# Reshaping a minibinder for ribosomal protein uS2

The target is bacterial small ribosomal subunit protein uS2: METLFEAGVHFGHPTRKWNPKMEKYIFGQRSKTHIIDLDKTISQLNKAKEYVRKIVSEGGKCMFVGTKFQAQACIKEEAIKSNSMYVSERWLGGMLTNFETIKDRISRLKNLEKTANDPSNSRLTKKERQVISTQIQKLEKFFGGIKDISDYPDVIFVIDIEKENIVVREAKTVGVPVIALVDTNSDPTGIEIPIPGNDDAVRSIKLVTSLISNAVIEGNGIFEKNKIEQEKEQNLKSVQNSNSEKRPNSKESEAKNSKKVDKSD

The starting design is a 79-residue minibinder: SIEEEDERQNRRNLRAIRKLIRQGSRILSSKDEEAKEVVRTILSEPLRVILMKGGRPIESISVYVEGGKLFVVIEDLSQ

This is the structural model for those sequences.
């Protein structure tokens, strides 16, 4: 007790209602560690952000996965914000391990969209357009977040590794690293970067997911900057090589309009 | 005995909550705005431990963050 006073904390009034009759319902068994290590959570979160930022800065793709009720909206929103893939409705078994079948379903979705959006396609009746629209809606529900998938994601972010155990197993099978918000009681074996926290609280899920999403956005910015510089450097080398290919008659300098080479602004 | 078990559990709970308080105070006083938001989120709901004696609750310690400050509420539950 005396040590708590020495911590330099503020003693407040009990502003949150605590009902003594509820004590026996909210008081759990001891030992199970309901007290989080704040430094560990922050350390692992920083590692996860740097990991994701680095992968994305090199052109890698991230997938956000969370199908529990508390995570669904947040996963979809933050993935869209960061131009990332997502699975929020339900993970279909084989999404990684039976990848060709999934790509076929995505191709069907894209073909249906192409048919529905072609204003010159006068062969379609009103009924046929409605049937196509219903099919698009059904496929979009499950595959909308992975429509751009051409290869495995380079990293997967998961909310709750026990709920999403199929995702974790498939990612391990195909060699895709997983970073995850995990409950402190969960076994983090096989997770590249576990972030200990509360995987049931909407507020906690949103905070962690948004921080990972921001790291993806930062990585995207770095990737685009590096891509522009690489293209600028390559164009300069192409001009220099063109000028030097006539070197056997070394006095000939071909006048080049090099203003086309300098397009980055 | 029940008394000995309660004393061991109380020591573990006190050690853990003292650590939480020290970590929270340090992080909230830092310039790391992201770490401060993590702490505010985790402690936005009170975290509570109950100290026991003879199988009966004698004290509760609640920790939460409000207005960017860490608060500790200690209540005597004994008669």
């Amino acid at each position: 007790m005396e040590t708590l006073f020495e911590a330099g904390v503020h003693f407040g009034h009990p502003t949150r209602k605590w009902n003594p009759k509820m004590e026996k319902y909210i008081f759990g068994q001891r030992s199970k560690t309901h007290i989080i290590d704040l430094d560990k959570t922050i350390s692992q979160l920083n590692k996860a952000k740097e990991y994701v930022r680095k992968i994305v800065s090199e052109g890698g793709k991230c997938m956000f996965v969370g199908t529990k009720f508390q995570a669904q909206a947040c996963i979809k929103e933050e993935a869209i914000k960061s131009n990332s893939m997502y699975v929020s409705e339900r993970w279909l078994g084989g999404m990684l391990t039976n990848f060709e079948t999934i790509k076929d379903r995505i191709s069907r979705l894209k073909n249906l969209e192409k048919t529905a959006n072609d204003p010159s396609n006068s062969r379609l009746t009103k009924k046929e357009r409605q049937v196509i629209s219903t099919q698009i809606q059904k496929l979009e529900k499950f595959f909308g977040g992975i429509k751009d998938i051409s290869d495995y994601p380079d990293v997967i972010f998961v909310i709750d590794i026990e709920k999403e155990n199929i995702v974790v197993r498939e990612a391990k099978t195909v060699g895709v690293p997983v970073i995850a918000l995990v409950d402190t009681n969960s076994d983090p074996t096989g997770i590249e970067i576990p972030i200990p926290g509360n995987d049931d609280a909407v507020r906690s899920i949103k905070l962690v997911t948004s921080l990972i999403s921001n790291a993806v956005i930062e990585g995207n910015g770095i990737f685009e900057k590096n891509k522009i510089e690489q293209e600028k450097e390559q164009n300069l080398k192409s001009v220099q090589n063109s000028n030097s290919e006539k070197r056997p008659n070394s006095k000939e300098s071909e006048a080049k309009n090099s203003k086309k080479v300098d397009k980055s602004d | 005995s029940i008394e000995e078990e309660d004393e061991r559990q109380n020591r573990r709970n006190l050690r853990a909550i003292r650590k939480l308080i020290r970590q929270g105070s340090r992080i909230l006083s830092s310039k790391d705005e992201e770490a401060k938001e993590v702490v505010r989120t985790i402690l936005s709901e009170p975290l509570r431990v109950i100290l026991m004696k003879g199988g009966r609750p004698i004290e509760s310690i609640s920790v939460y963050v409000e207005g960017g400050k860490l608060f500790v509420v200690i209540e005597d539950l004994s008669q």

The site centres on target Ile35 to Asp39, where hydrophobic side chains sit beside two aspartates. The binder's first helix lies against this stretch, its second reaches target Ile42 and Leu207, and its three strands meet residues including target Leu4, His10 and Trp18.

Every structure and binding effect described here is computed, not measured.

## Trial 1: p.Ile74Thr

Problem: Binder Ile74, on strand 3, grazes target Leu4 and Phe11. Suppose p.Ile74Thr is introduced. What happens to binding?

Solution: It is predicted to improve, and the change is kept. Thr74 makes no lasting target contact, so the contacts do not explain the gain.

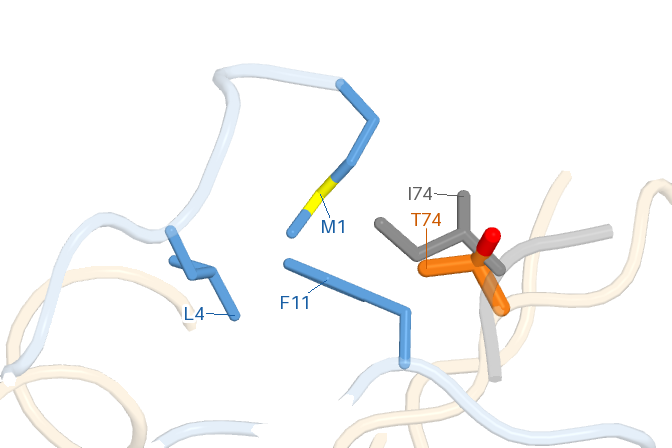
The p.Ile74Thr change, old side chain in gray and new in orange, with target Met1, Leu4 and Phe11 in blue. In every panel, a dashed line is a polar contact in that particular model; the text counts only contacts that most of the models share.

## Trial 2: p.Arg56Lys

Problem: Binder Arg56, on strand 2, has no regular target partner. Is p.Arg56Lys an affinity-maturing change?

Solution: No, predicted affinity stays about flat, and the change is dropped. Lys56 keeps the charge and also lacks a partner, which may be why. Binder Ile21 and Val72 pick up target Phe5 without evident benefit.

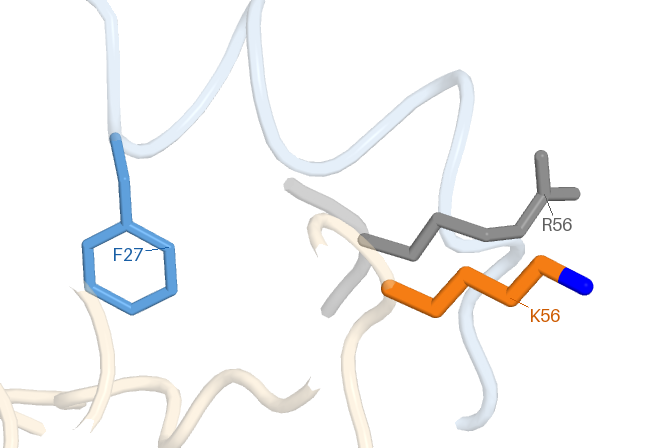
The p.Arg56Lys change with target Phe27.

## Trial 3: p.Leu77Tyr

Problem: Binder Leu77 sits in a loop without consistent target contact. Does p.Leu77Tyr favour or disfavour complex formation?

Solution: Neither, by prediction, so leucine stays. Tyr77 also fails to engage the target, probably leaving its ring little to contribute.

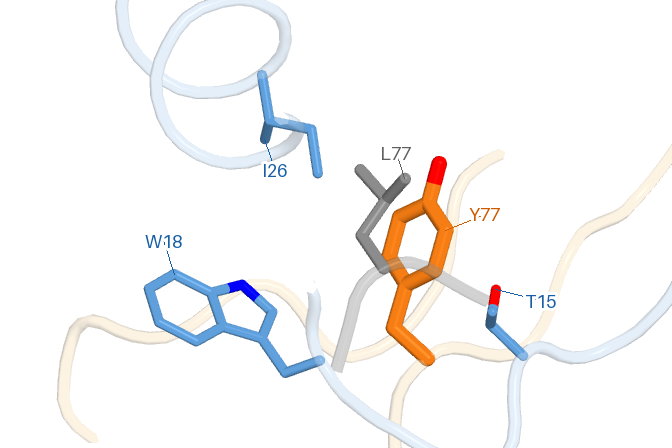
The p.Leu77Tyr change with target Thr15, Trp18 and Ile26.

## Trial 4: p.Arg18Lys + p.Gln23Tyr + p.Val73Leu

Problem: On binder helix 1, Arg18 touches target Leu4 and salt-bridges to Glu2, while Gln23 hydrogen-bonds to target Asp37, Asp39 and the Leu38 backbone. Binder Val73, on strand 3, rests against target Gly12 and Pro14. What happens to binding if all three change?

Solution: It is predicted to weaken sharply, and the set is discarded. The variant cannot be reliably placed on the target. Tyrosine probably cannot reproduce the glutamine amide's hydrogen bonds, though any of the changes could contribute.

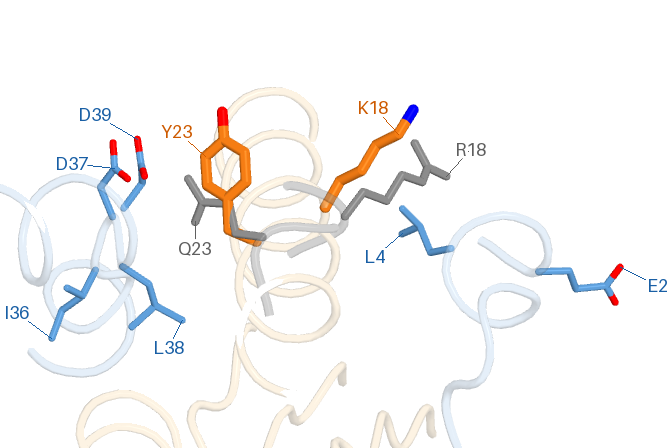
The p.Gln23Tyr and p.Arg18Lys changes with target Glu2, Leu4 and Ile36 to Asp39.

## Trial 5: p.Ala35Met

Problem: Binder Ala35, on helix 2, sits against target Ile42. Would p.Ala35Met mature affinity?

Solution: No, it greatly erodes predicted affinity, so alanine stays. Met35 still meets target Ile42, but binder Ser44 loses its packing against target Arg203. The longer side chain may keep the helix from seating closely.

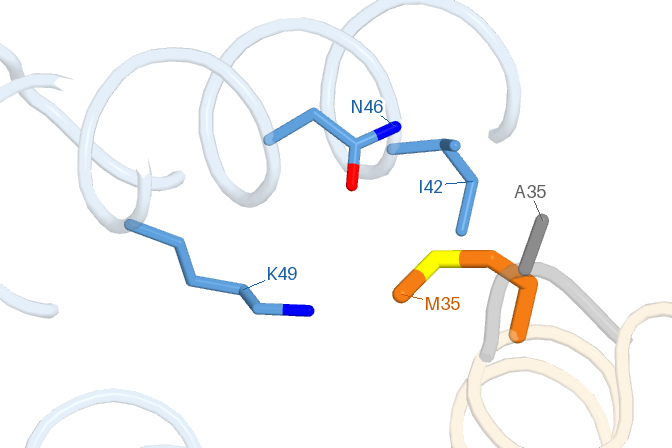
The p.Ala35Met change with target Ile42, Asn46 and Lys49.

## Trial 6: p.Ala16Glu

Problem: Binder Ala16, on helix 1, touches target Ile35. Is complex formation favoured or disfavoured by p.Ala16Glu?

Solution: Favoured, in the model, and the change is carried forward. Glu16 keeps the contact and hydrogen-bonds to the backbone of target Ile35, a residue binder Ile17 now touches too. Glutamate likely helps by reaching a backbone amide that alanine cannot bond with.

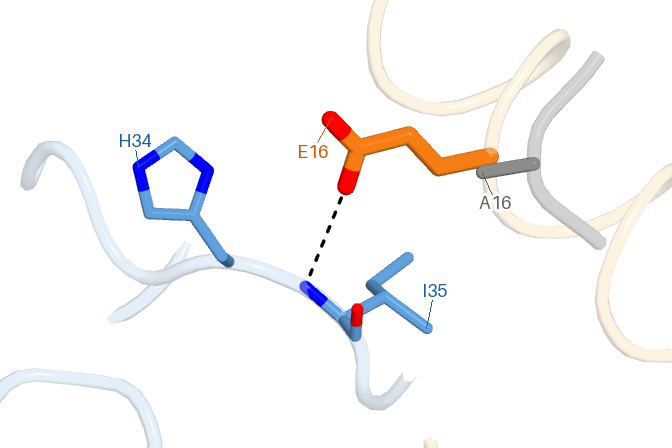
The p.Ala16Glu change with target His34 and Ile35.

## Trial 7: p.Arg18Lys + p.Val49Asn + p.Glu75Lys

Problem: Binder Arg18 leans on target Leu4, Val49 (strand 1) on target Ile35, and Glu75 (strand 3) brushes target Trp18. Suppose all three are replaced. How does binding respond?

Solution: It is expected to weaken severely, and none is kept. Lys18 and Asn49 disengage, Lys75 meets target Glu2, and the binder shifts. Its Glu16 hydrogen bond and the salt bridge from Lys19 to target Asp37 vanish, while binder Arg48 nears the like-charged target Arg203. Losing hydrophobic cover on target Ile35 is one plausible cause.

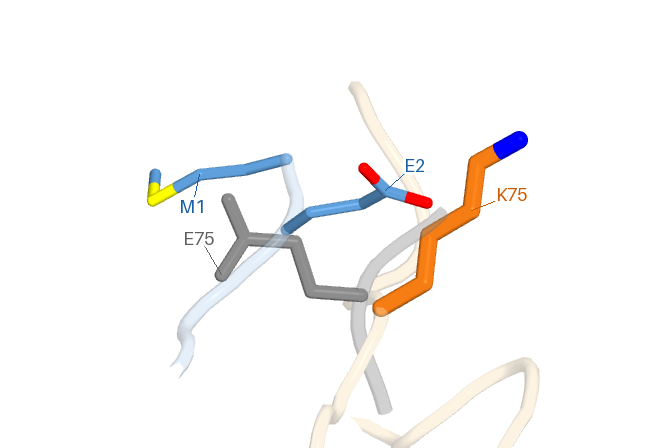
The p.Glu75Lys change with target Met1 and Glu2, the old binder laid onto the new pose.

## Trial 8: p.Arg48Lys

Problem: Binder Arg48, on strand 1, just reaches target Gln29. Does p.Arg48Lys count as affinity-maturing?

Solution: No, computed affinity hardly moves, and arginine stays. Lys48 has no settled partner. The binder shifts, its Ser44 bonding to target Arg203 and its Val72 meeting target Phe5, apparently a comparable fit.

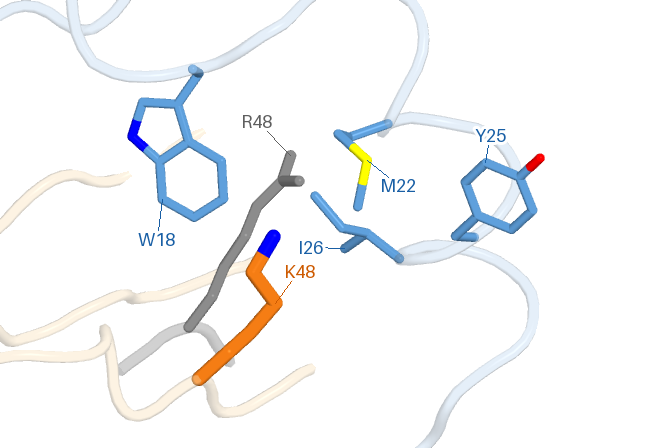
The p.Arg48Lys change with target Trp18, Met22, Tyr25 and Ile26.

## Trial 9: p.Gln9Glu + p.Ser25Lys + p.Arg56Lys

Problem: Binder Gln9 (helix 1) and Arg56 both skim target Arg30, and binder Ser25 (helix 1) hydrogen-bonds to the backbone of target Ala7. Do these changes favour or disfavour the complex?

Solution: They are predicted to favour it, and all three join the best design so far. Glu9 and Lys56 hold no stable contact, Lys25 only grazes target Ala7, and binder Val72 loses target Phe11. The contacts do not explain the gain, and no single change can claim it.

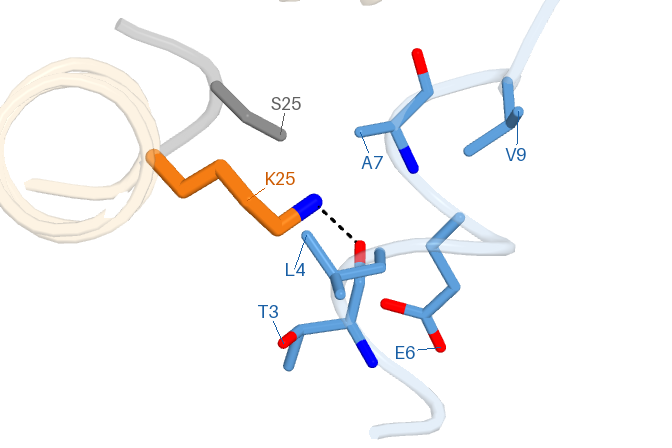
The p.Ser25Lys change with target Thr3, Leu4, Glu6, Ala7 and Val9.

## Trial 10: p.Tyr64Phe

Problem: Binder Tyr64, on strand 2, makes no persistent target contact. What would p.Tyr64Phe do to binding?

Solution: Modelled binding weakens, so tyrosine stays. Phe64 reaches target Phe5, but the binder moves and its Val72 loses a backbone-to-backbone hydrogen bond with target His10. That pairing may be worth more than the new aromatic contact.

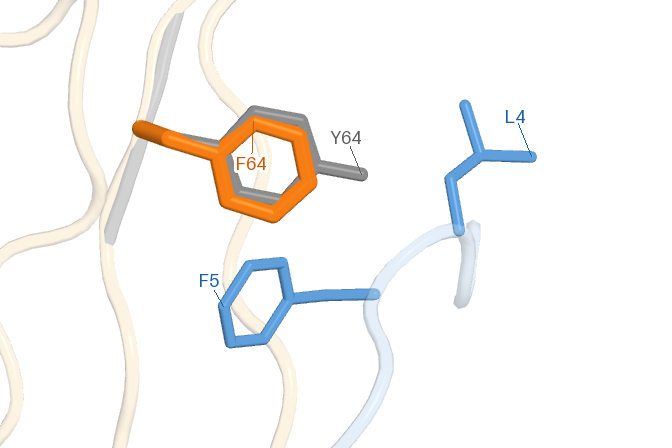
The p.Tyr64Phe change with target Leu4 and Phe5, the old binder laid onto the new pose.

## Trial 11: p.Asp6Lys + p.Leu47Phe + p.Arg48Leu

Problem: Binder Leu47, on strand 1, lies against target Ile35, while binder Asp6 (helix 1) and Arg48 lack regular partners. Would this trio mature affinity?

Solution: No, it erodes predicted affinity and is set aside. Phe47 covers target Ile35 and Ile36, Leu48 meets target Ile26, and Lys6 remains unengaged. Binder Arg12 loses its hydrogen bond to the target Thr33 backbone, so the added hydrophobic contact may come at the expense of fit elsewhere.

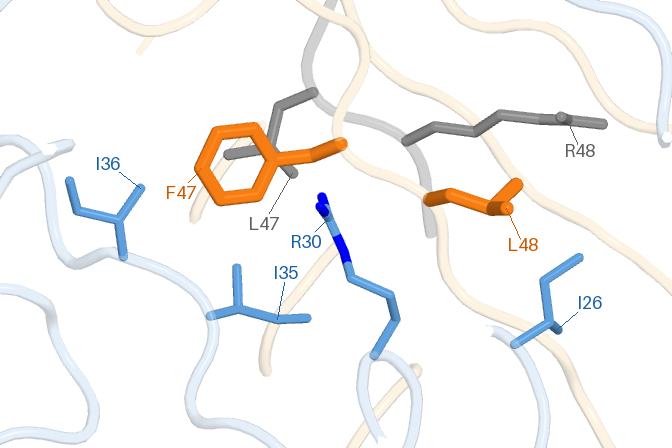
The p.Leu47Phe and p.Arg48Leu changes with target Ile26, Arg30, Ile35 and Ile36.

## Trial 12: p.Lys25Leu + p.Val38Gln + p.Val49Phe

Problem: Binder Lys25 brushes target Ala7, Val38 (helix 2) nestles against target Ile42 and Leu207, and Val49 meets target Ile35. Is complex formation favoured or disfavoured by replacing them?

Solution: Strongly disfavoured, by prediction, and nothing is kept. No trustworthy pose emerges. A polar glutamine on a hydrophobic patch and a bulky ring crowding target Ile35 are both possible causes.

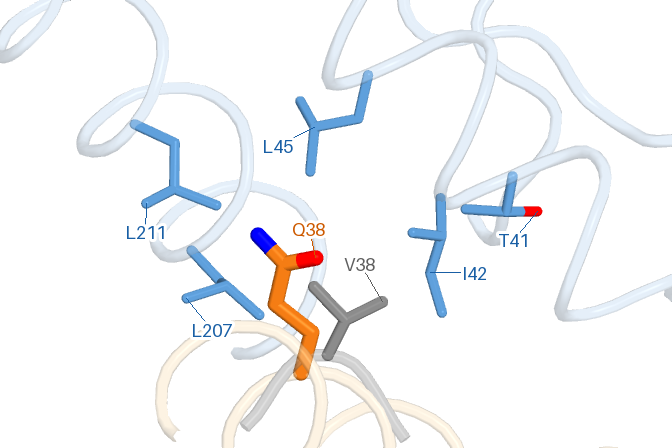
The p.Val38Gln change with target Thr41, Ile42, Leu45, Leu207 and Leu211, the variant laid onto the earlier design's pose.

## Trial 13: p.Gly24Ala + p.Val38Ile + p.Thr41Val + p.Leu47Gln

Problem: Binder Gly24 (helix 1) grazes target Leu38. On binder helix 2, Val38 meets target Ile42 and Leu207, and Thr41 meets target Arg203, Ser204 and Leu207. Binder Leu47 touches target Ile35. Suppose all four change. What happens to binding?

Solution: It is predicted to improve, and all four are kept. Ile38 additionally reaches target Leu45 and Leu211, and Gln47 lies against target Ile36, hydrogen-bonding to its backbone. Val41 retains target Arg203 and Leu207, Ala24 still grazes target Leu38, and binder Ala35 and Glu37 lose packing contacts. Fuller hydrophobic coverage and the new bond may both help, though neither is tested alone.

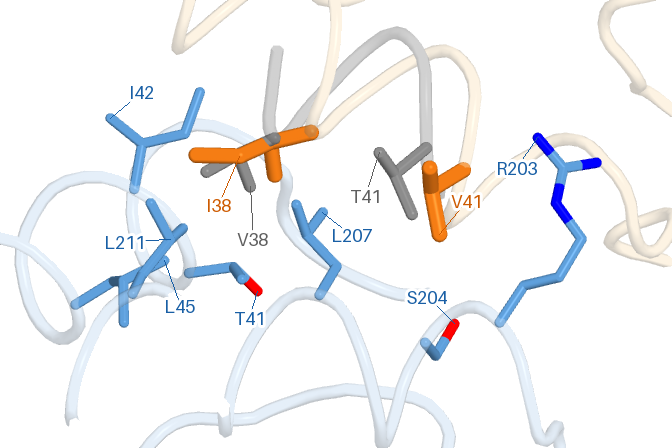
The p.Val38Ile and p.Thr41Val changes with target Ile42, Leu45, Arg203, Leu207 and Leu211.

## Trial 14: p.Glu37Arg + p.Ser60Asn + p.Asp76Gln

Problem: Binder Glu37 (helix 2) skims target Leu207, Ser60 (strand 2) skims target Trp18, and Asp76 (strand 3) has no fixed partner. Is this set affinity-maturing?

Solution: No, expected affinity is about level, and the set is dropped. Arg37 lightly touches target Leu207, Ser210 and Leu211, Asn60 rests on target Trp18, and Gln76 stays unengaged. Binder Met52 gains target Arg30. These contacts may be too peripheral to matter.

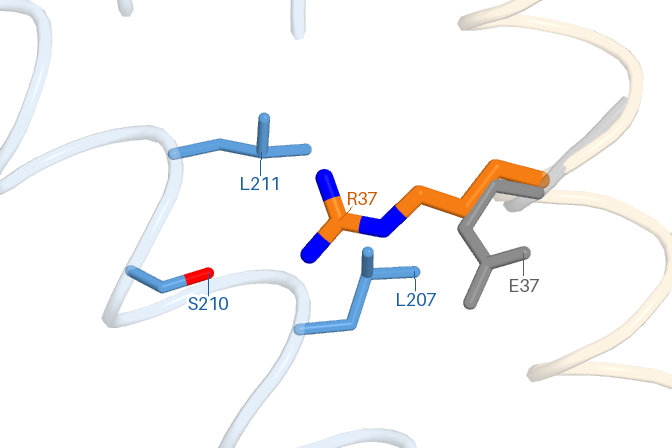
The p.Glu37Arg change with target Leu207, Ser210 and Leu211.

## Trial 15: p.Glu75Lys

Problem: Binder Glu75 now grazes target Pro20. Does p.Glu75Lys alone favour or disfavour the complex?

Solution: Neither, in the model, so glutamate stays. Lys75 lies against target Trp18 and salt-bridges to target Glu23, but such pairs often gain little in competition with water. This hints that the other changes drive the loss in trial 7, although the surrounding design differs.

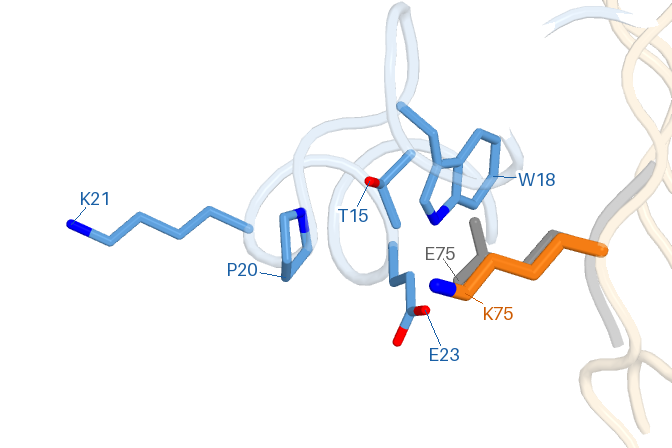
The p.Glu75Lys change with target Trp18, Pro20 and Glu23.

## The final design

The overall best comes from trial 13: SIEEEDERENRRNLREIRKLIRQAKRILSSKDEEAKEIVRVILSEPQRVILMKGGKPIESISVYVEGGKLFVVTEDLSQ

It combines the changes from trials 1, 6, 9 and 13. It is predicted to bind far better than the starting design, with a confidently modelled interface.

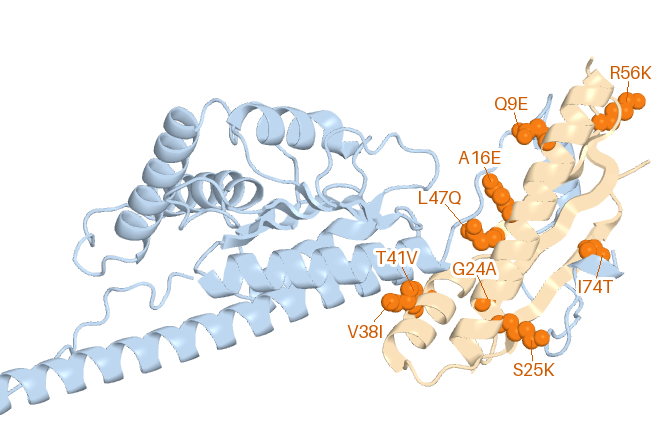
The final complex, with the target pale blue, the binder pale orange and side chains that differ from the start as orange spheres.

## What this target wants

The predictions favour pairing hydrophobic cover with hydrogen bonds along target Ile35 to Asp39. Binder Ile17, Leu20 and Val49 supply aliphatic packing, while Glu16, Gln23 and Gln47 offer polar groups that reach the target's backbone. Positive binder Lys19 and Arg26 match target Asp37 and Asp39.

On binder helix 2, they favour branched hydrophobic side chains: isoleucine at 38 for the patch of target Ile42, Leu45, Leu207 and Leu211, and valine at 41 alongside it. On strand 3, the backbones of binder Leu70 and Val72 pair with target His10, an arrangement that appears worth preserving. Threonine is preferred to isoleucine at binder position 74, for unclear reasons.

Single changes argue against methionine at binder position 35 and phenylalanine at 64. Grouped changes warn, less conclusively, against replacing binder Arg18, Gln23 or Val49, or making position 38 polar. Extra contacts around target Trp18 bring little predicted benefit, and new packing seems a poor trade when it costs a hydrogen bond to the target's backbone.